Designing a minibinder against a helical face of OsmC

This site on OsmC, an osmotically inducible protein from Streptomyces, mixes arginines, glutamates and histidines with aromatic and small aliphatic side chains. A binder has to cover the nonpolar patches while finding partners for the polar groups it shields from water. All structures and outcomes here come from a computer model, so the effects are plausible but untested predictions.

Target sequence: MTNTTLPAVPPAPLPLPPGRVEVNYFGRQAFRVTMRGHTLVTDQPLEAGGDDLGPTPVELFVVSLATCVAHYAARFLERHQLDAERLGVTAEFTMADDRPARVGSVRLHVTAPPELSEARREALRAVIDHCTVHNTLRHTPQVVVEFG

Starting binder: GISEKDRKIVEEARRRVSENPNSGYALDYLDEYLEKIEDSSLHQRIADLVDDEFIEISGKDKSSAPAIIRVLDKILEENQ

A model of the two together, with the target as the first chain:
């Protein structure tokens, strides 16, 4: 049986707004990023030949996870009428030892008010585990690269 | 039961989550409406139910929007 079928279904196009990010060359290894009227600059450290004008792409990956965790933790504290100003989040990361080059581990340290009970701490961990960026790591998005 | 004002806030929250189940903002929507609830007992009950639902789905491949809807449905059932 031969079926004259079109090629395999092409990747679905990326969703239209709300998410659009523009990245433009800013010189040497730096880029200017704009999204929703906000700007930031990425670069590389001096020891890697950059000008250290901003975080690296890998650092921004970790920042996206850390700030997503912080958002969910702050909402948890506010939902339980606790002071979110006492919340702290730090993240340490390492590169994988094997190929391909990628982040191998991220360790997050969440500082929460000490008056949280054990039950509340369990709930906090459960809420953080479902933060959107963490979900994205578990259910990786389709990535499509197109050239103009 | 709960006041008619608070009941409408819960119903509107449920509607918004139901209409946007894949937005990734189900919990954010709930929190937005929870800030409007004046009855502190109701506020705390909702917060506790959210805790229970997230503990239940923790480590499972489940979505938060259905969990939030279950919270809001339980509140509406308890306060008929």
């Amino acid at each position: 049986m031969t079926n004259t079928t079109l090629p395999a279904v092409p990747p679905a196009p990326l969703p239209l707004p709300p998410g659009r990010v523009e990245v433009n060359y800013f010189g040497r290894q730096a880029f200017r990023v704009t999204m929703r009227g906000h700007t930031l600059v990425t670069d590389q450290p001096l020891e890697a030949g950059g000008d250290d004008l901003g975080p690296t792409p890998v650092e921004l990956f970790v920042v996206s996870l850390a700030t997503c965790v912080a958002h969910y933790a702050a909402r948890f504290l506010e939902r339980h009428q606790l002071d979110a100003e006492r919340l702290g989040v730090t993240a340490e990361f390492t590169m994988a030892d094997d190929r391909p080059a990628r982040v191998g581990s991220v360790r997050l340290h969440v500082t929460a008010p000490p008056e949280l009970s054990e039950a509340r701490r369990e709930a906090l961990r459960a809420v953080i585990d479902h933060c959107t960026v963490h979900n994205t790591l578990r259910h990786t998005p389709q990535v499509v690269v197109e050239f103009g | 039961g709960i006041s008619e004002k608070d009941r409408k806030i819960v119903e509107e929250a449920r509607r918004r989550v139901s209409e946007n189940p894949n937005s990734g903002y189900a919990l954010d929507y709930l929190d937005e409406y929870l800030e409007k609830i004046e009855d502190s007992s109701l506020h705390q009950r909702i917060a506790d139910l959210v805790d229970d639902e997230f503990i239940e789905i923790s480590g499972k491949d489940k979505s938060s929007a259905p969990a939030i809807i279950r919270v809001l449905d339980k509140i509406l059932e308890e306060n008929q």

The starting design has 80 residues and meets the target mainly through its second and third helices and the loop after them. Each round mutates the baseline, meaning the best design so far. Mutations always refer to the binder.

Round 1, Asp31Asn + Lys62Glu, ranks higher and becomes the baseline. Asp31, in helix 2, formed a salt bridge with target Arg79. In a shifted pose, Asn31 hydrogen-bonds to that arginine, Glu78 and the Arg75 backbone. A neutral amide both donates and accepts hydrogen bonds, which may suit these mixed charges. Loop residue 62 keeps its backbone hydrogen bond to target His130, though its charge reversal could also contribute.

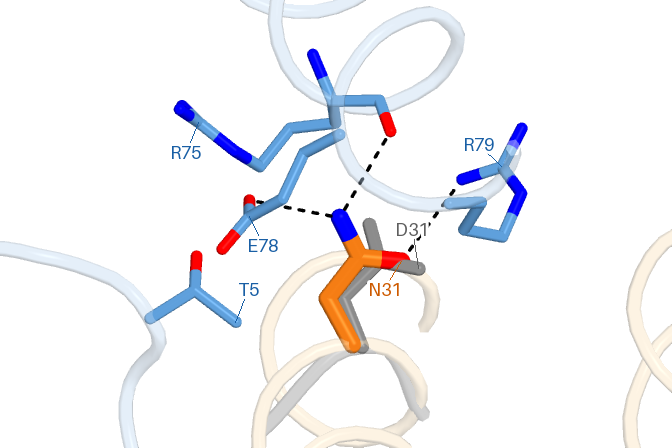
Asp31Asn near target Arg75, Glu78 and Arg79, with the old binder laid onto the new pose, the old side chain gray, the new one orange and target residues blue. In every panel, a dashed line is a polar contact in that particular model; the text goes by what most predictions agree on, which may be fewer bonds.

Round 2, Leu34Asp + Ala47Phe, is predicted to bind far worse. Both original residues, in helices 2 and 3 respectively, rested against target Arg79, and the variant cannot be placed reliably. Lost nonpolar cover or crowding by the phenyl ring could be responsible.

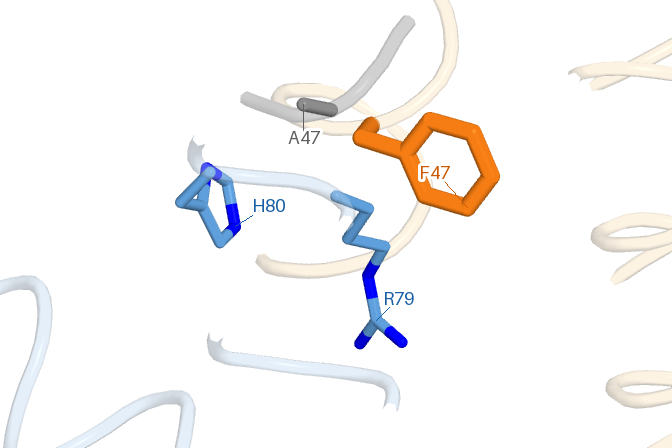
Ala47Phe beside target Arg79 and His80.

In round 3, Tyr29Leu + Asp51Tyr underperforms badly in silico, with no dependable binding geometry. Tyr29 had no stable target contact, while Asp51 in helix 3 hydrogen-bonded to target His80 and touched Ala123. Tyrosine may be too large there, but the two effects cannot be separated.

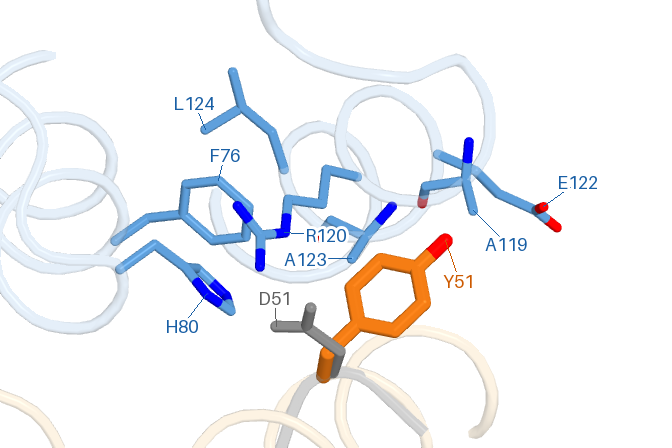
Asp51Tyr near target His80, Arg120 and Ala123, with the variant laid onto the earlier design's pose.

Round 4, Arg16Leu + Glu32Ile, ranks about level, so the baseline stays. Neither original residue engaged the target steadily, and Ile32 does not either. As the pose shifts, Leu16 in helix 1 meets target Ala12 and binder Lys8 meets target Leu6, with no evident benefit from these N-terminal contacts.

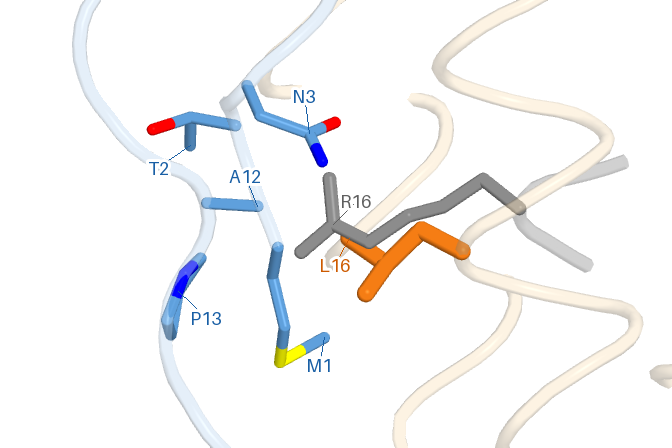
Arg16Leu near target Ala12 and Pro13.

Round 5, Leu27Ser + Gln44Trp, is computed to be strongly unfavorable. Leu27 in helix 2 lay against target Tyr72, whereas serine touches Arg75 instead. Gln44 in helix 3 only grazed the target, and tryptophan now leans on its His80 and Gln81. Binder Phe54 also loses target His130, so the added surface may not repay the packing given up.

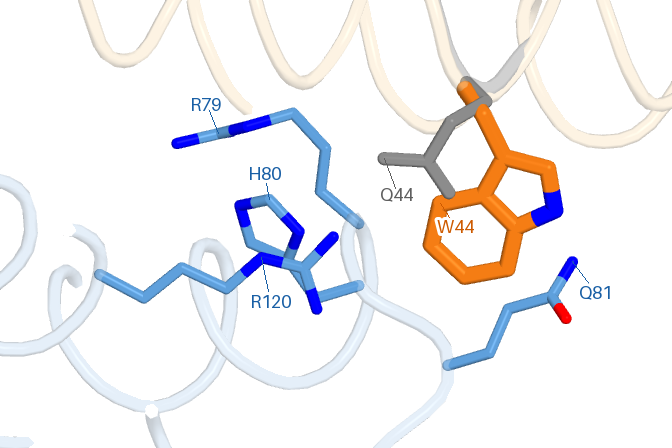
Gln44Trp beside target His80 and Gln81.

Round 6, Arg16Met + Leu27His, outperforms the baseline in silico and replaces it. Residue 16 remains without a steady contact. His27 keeps target Tyr72, adds Arg75 and Val127, and hydrogen-bonds to Arg79, so a ring that both packs and bonds is the likelier source of the gain. The pose also shifts, bringing binder Asp28 against target Arg75 and binder Leu30 against target Arg79.

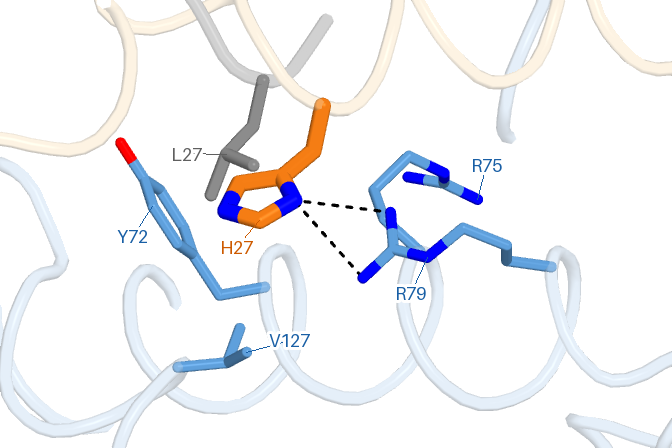
Leu27His among target Tyr72, Arg75, Arg79 and Val127.

Round 7, Tyr29Ser + Ser58Glu, ranks far lower. Residue 29 loses a faint contact with target Pro10, while loop residue 58 goes from brushing target Ala126 to resting on it. The pose moves, and binder Asn31 loses its hydrogen bonds to target Glu78 and Arg79. That disruption may outweigh a new salt bridge from binder Asp51 to Arg79.

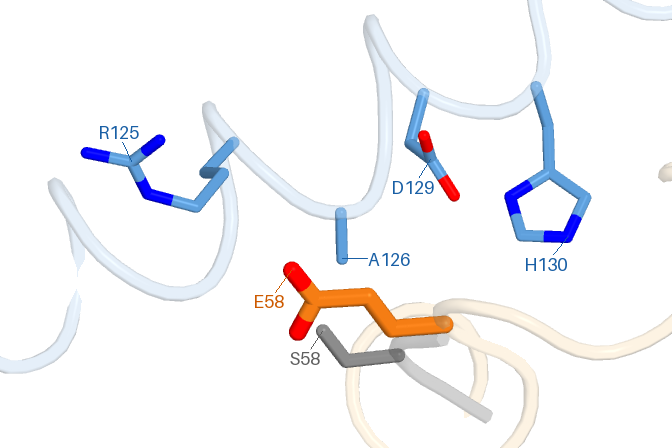
Ser58Glu near target Ala126, Asp129 and His130.

Round 8, Tyr25Leu + Tyr29Lys, leaves predicted binding essentially unchanged and is not kept. Loop residue 25, previously free of steady contact, now skims target His71, and residue 29 lets go of target Pro10. Neither aromatic ring appears essential in this combination.

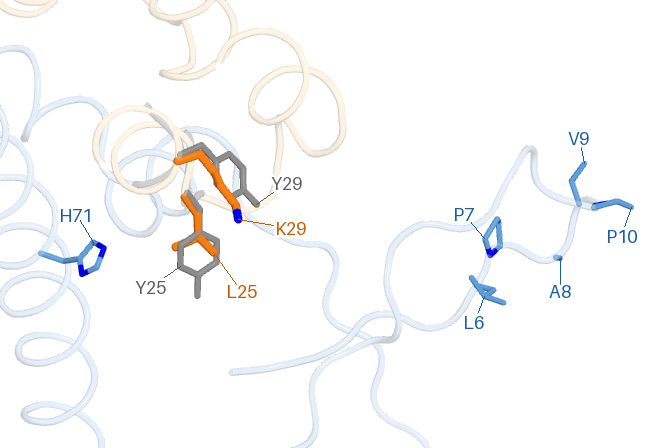
Tyr25Leu + Tyr29Lys near target Pro10 and His71.

In round 9, His27Asp + Tyr29Leu is predicted to bind worse. Asp27 retains target Tyr72 and forms a salt bridge with Arg79, but gives up Arg75 and Val127. Leu29 has no steady partner. Charge pairing may be a poor trade for the histidine's broader packing, although Leu29 could share the blame.

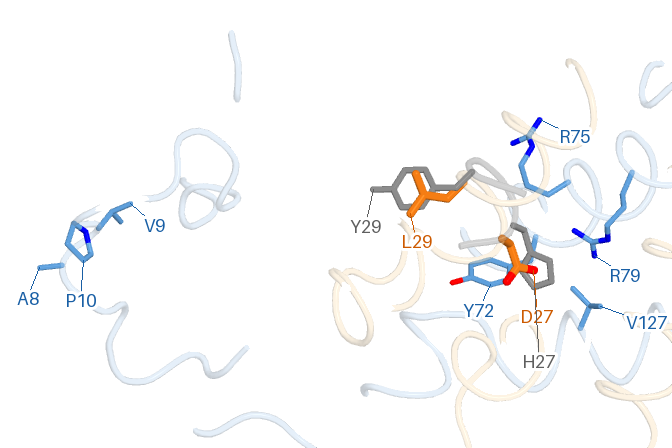
His27Asp + Tyr29Leu near target Pro10, Tyr72, Arg75, Arg79 and Val127.

Round 10, Tyr29His + Val50Ile, falls far below the baseline in rank. His29 drops the light touch on target Pro10, while Ile50 in helix 3 sits more firmly against target Arg79 than valine did. These small contact changes do not explain so large a loss.

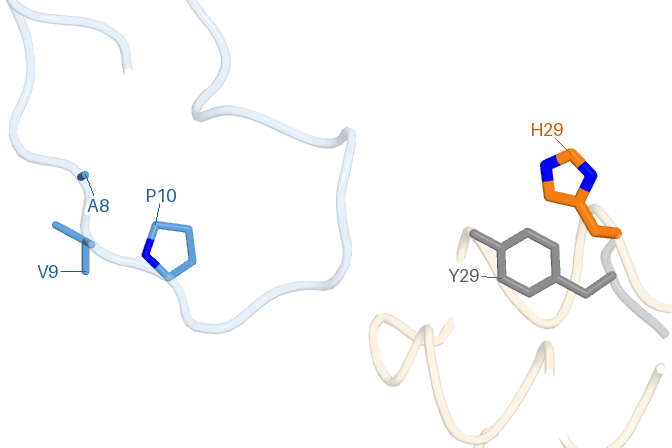
Tyr29His near target Ala8, Val9 and Pro10.

Round 11, Ala47Leu + Asp61His, is computed to be unfavorable. Leu47 extends from target Arg79 to His80, and loop residue 61 keeps a hydrogen bond to target His139 while adding Arg138. However, binder His43 loses its bond to the target Arg79 backbone, and binder Asp48 its salt bridge to target Arg120. The larger side chains may displace helix 3.

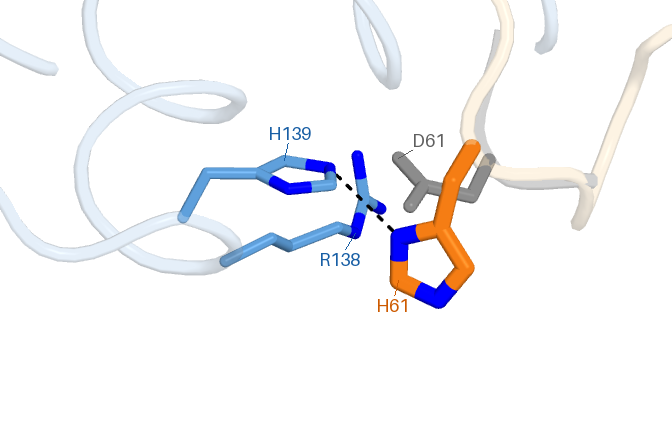
Asp61His beside target Arg138 and His139.

With Ala47Val + Val50Leu, round 12 ranks much the same, and the baseline holds. Val47 adds target His80 to its Arg79 contact, while residue 50 still only grazes Arg79. Binder His43 again loses its bond to the target backbone, so gains and losses may cancel.

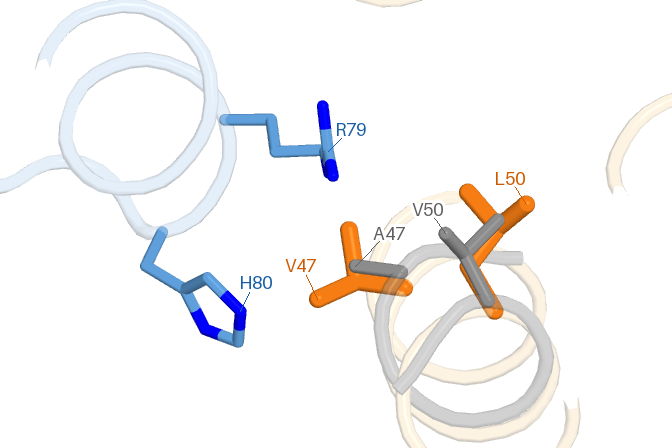
Ala47Val + Val50Leu beside target Arg79 and His80.

Round 13, Glu32Lys + Gln44Leu, is computed to be neutral and is not carried forward. Lys32 in helix 2 gains marginal contact with target Val9 and Pro10, and residue 44 loses equally marginal contact with target His80 and Arg120. Both positions seem peripheral here.

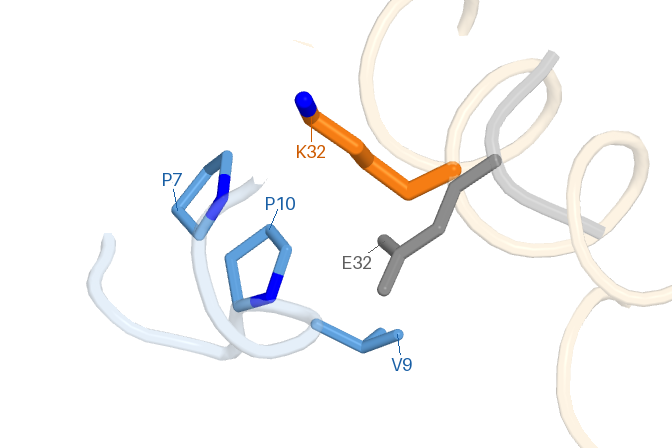
Glu32Lys near target Pro7, Val9 and Pro10.

Round 14, Met16Arg + Pro66Glu, is predicted to bind better and becomes the baseline, restoring the original arginine. Neither position has a steady target contact before or after, so contacts offer no explanation. Replacing a proline in helix 4 might steady the fold, or the altered surface charges might help.

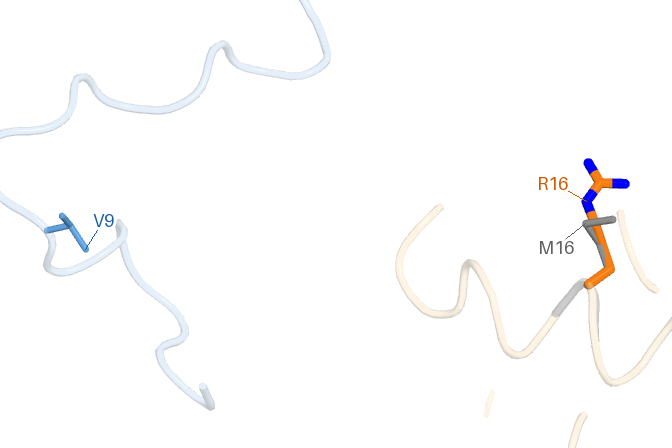
Met16Arg with target Val9.

Round 15, Asp61Glu + Ser64Tyr, underperforms by a wide margin in silico. Ser64 in helix 4 only brushed target His130, whereas tyrosine lies against Val127 and His130 and hydrogen-bonds to His130 and the Ala126 backbone. Yet Glu61 loses the aspartate's hydrogen bond to target His139, binder Phe54 leaves target Ala126, and binder Leu30 and Asn31 lose interactions with target Arg79. The new contacts seem to come at the expense of established ones.

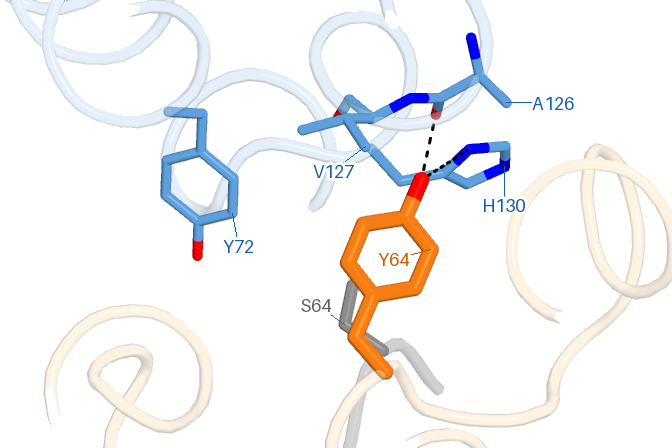
Ser64Tyr near target Ala126, Val127 and His130.

Round 16, Asn31Glu + Phe54Leu, ranks far lower. Glu31 puts a negative charge beside target Glu78 and replaces the amide's hydrogen-bond network with a bond to the Arg79 backbone. In helix 3, Leu54 hardly reaches target Ala126 and Val127, which phenylalanine covered. Repulsion and lost packing are both plausible causes.

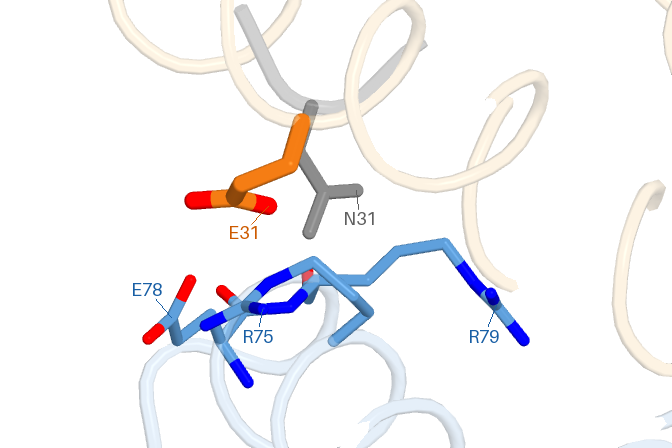
Asn31Glu beside target Arg75, Glu78 and Arg79.

The best design overall comes from round 14 and carries Leu27His + Asp31Asn + Lys62Glu + Pro66Glu. It ranks far higher than the start, and its interface is modelled with confidence.

Final binder: GISEKDRKIVEEARRRVSENPNSGYAHDYLNEYLEKIEDSSLHQRIADLVDDEFIEISGKDESSAEAIIRVLDKILEENQ

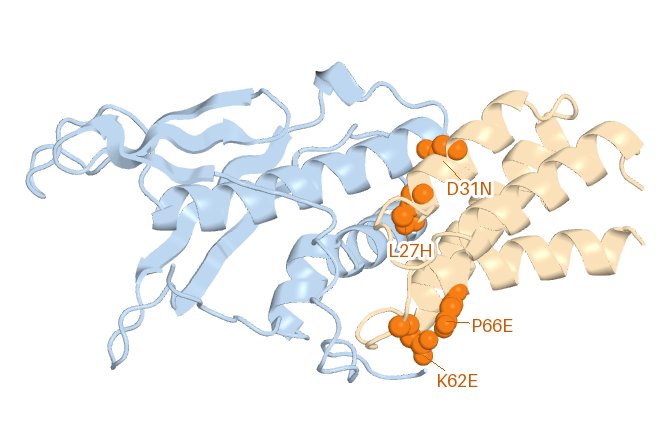
The whole final complex, with the target pale blue, the binder pale orange and side chains that differ from the start as orange spheres.

The predictions favor a binder that surrounds target Arg79 with both packing and hydrogen bonds. That means a polar ring at binder position 27, which also covers target Tyr72 and Val127, and a neutral amide at 31 beside target Glu78. Binder Leu30, Leu34 and a small residue at 47 provide nonpolar cover, while His43 bonds to the arginine's backbone. Further along, the favored design keeps an aromatic at 54 over target Ala126 and Val127, and short acids at 48, 51 and 61 facing target Arg120, His80 and His139 respectively.

The predictions disfavor serine or aspartate at binder position 27, acids at 31 or 34, and bulky groups at 47, 51 or 64. Since mutations came in pairs, each of these preferences is an inference. Extra contact alone is a poor guide, especially when it costs existing interactions around target Arg79.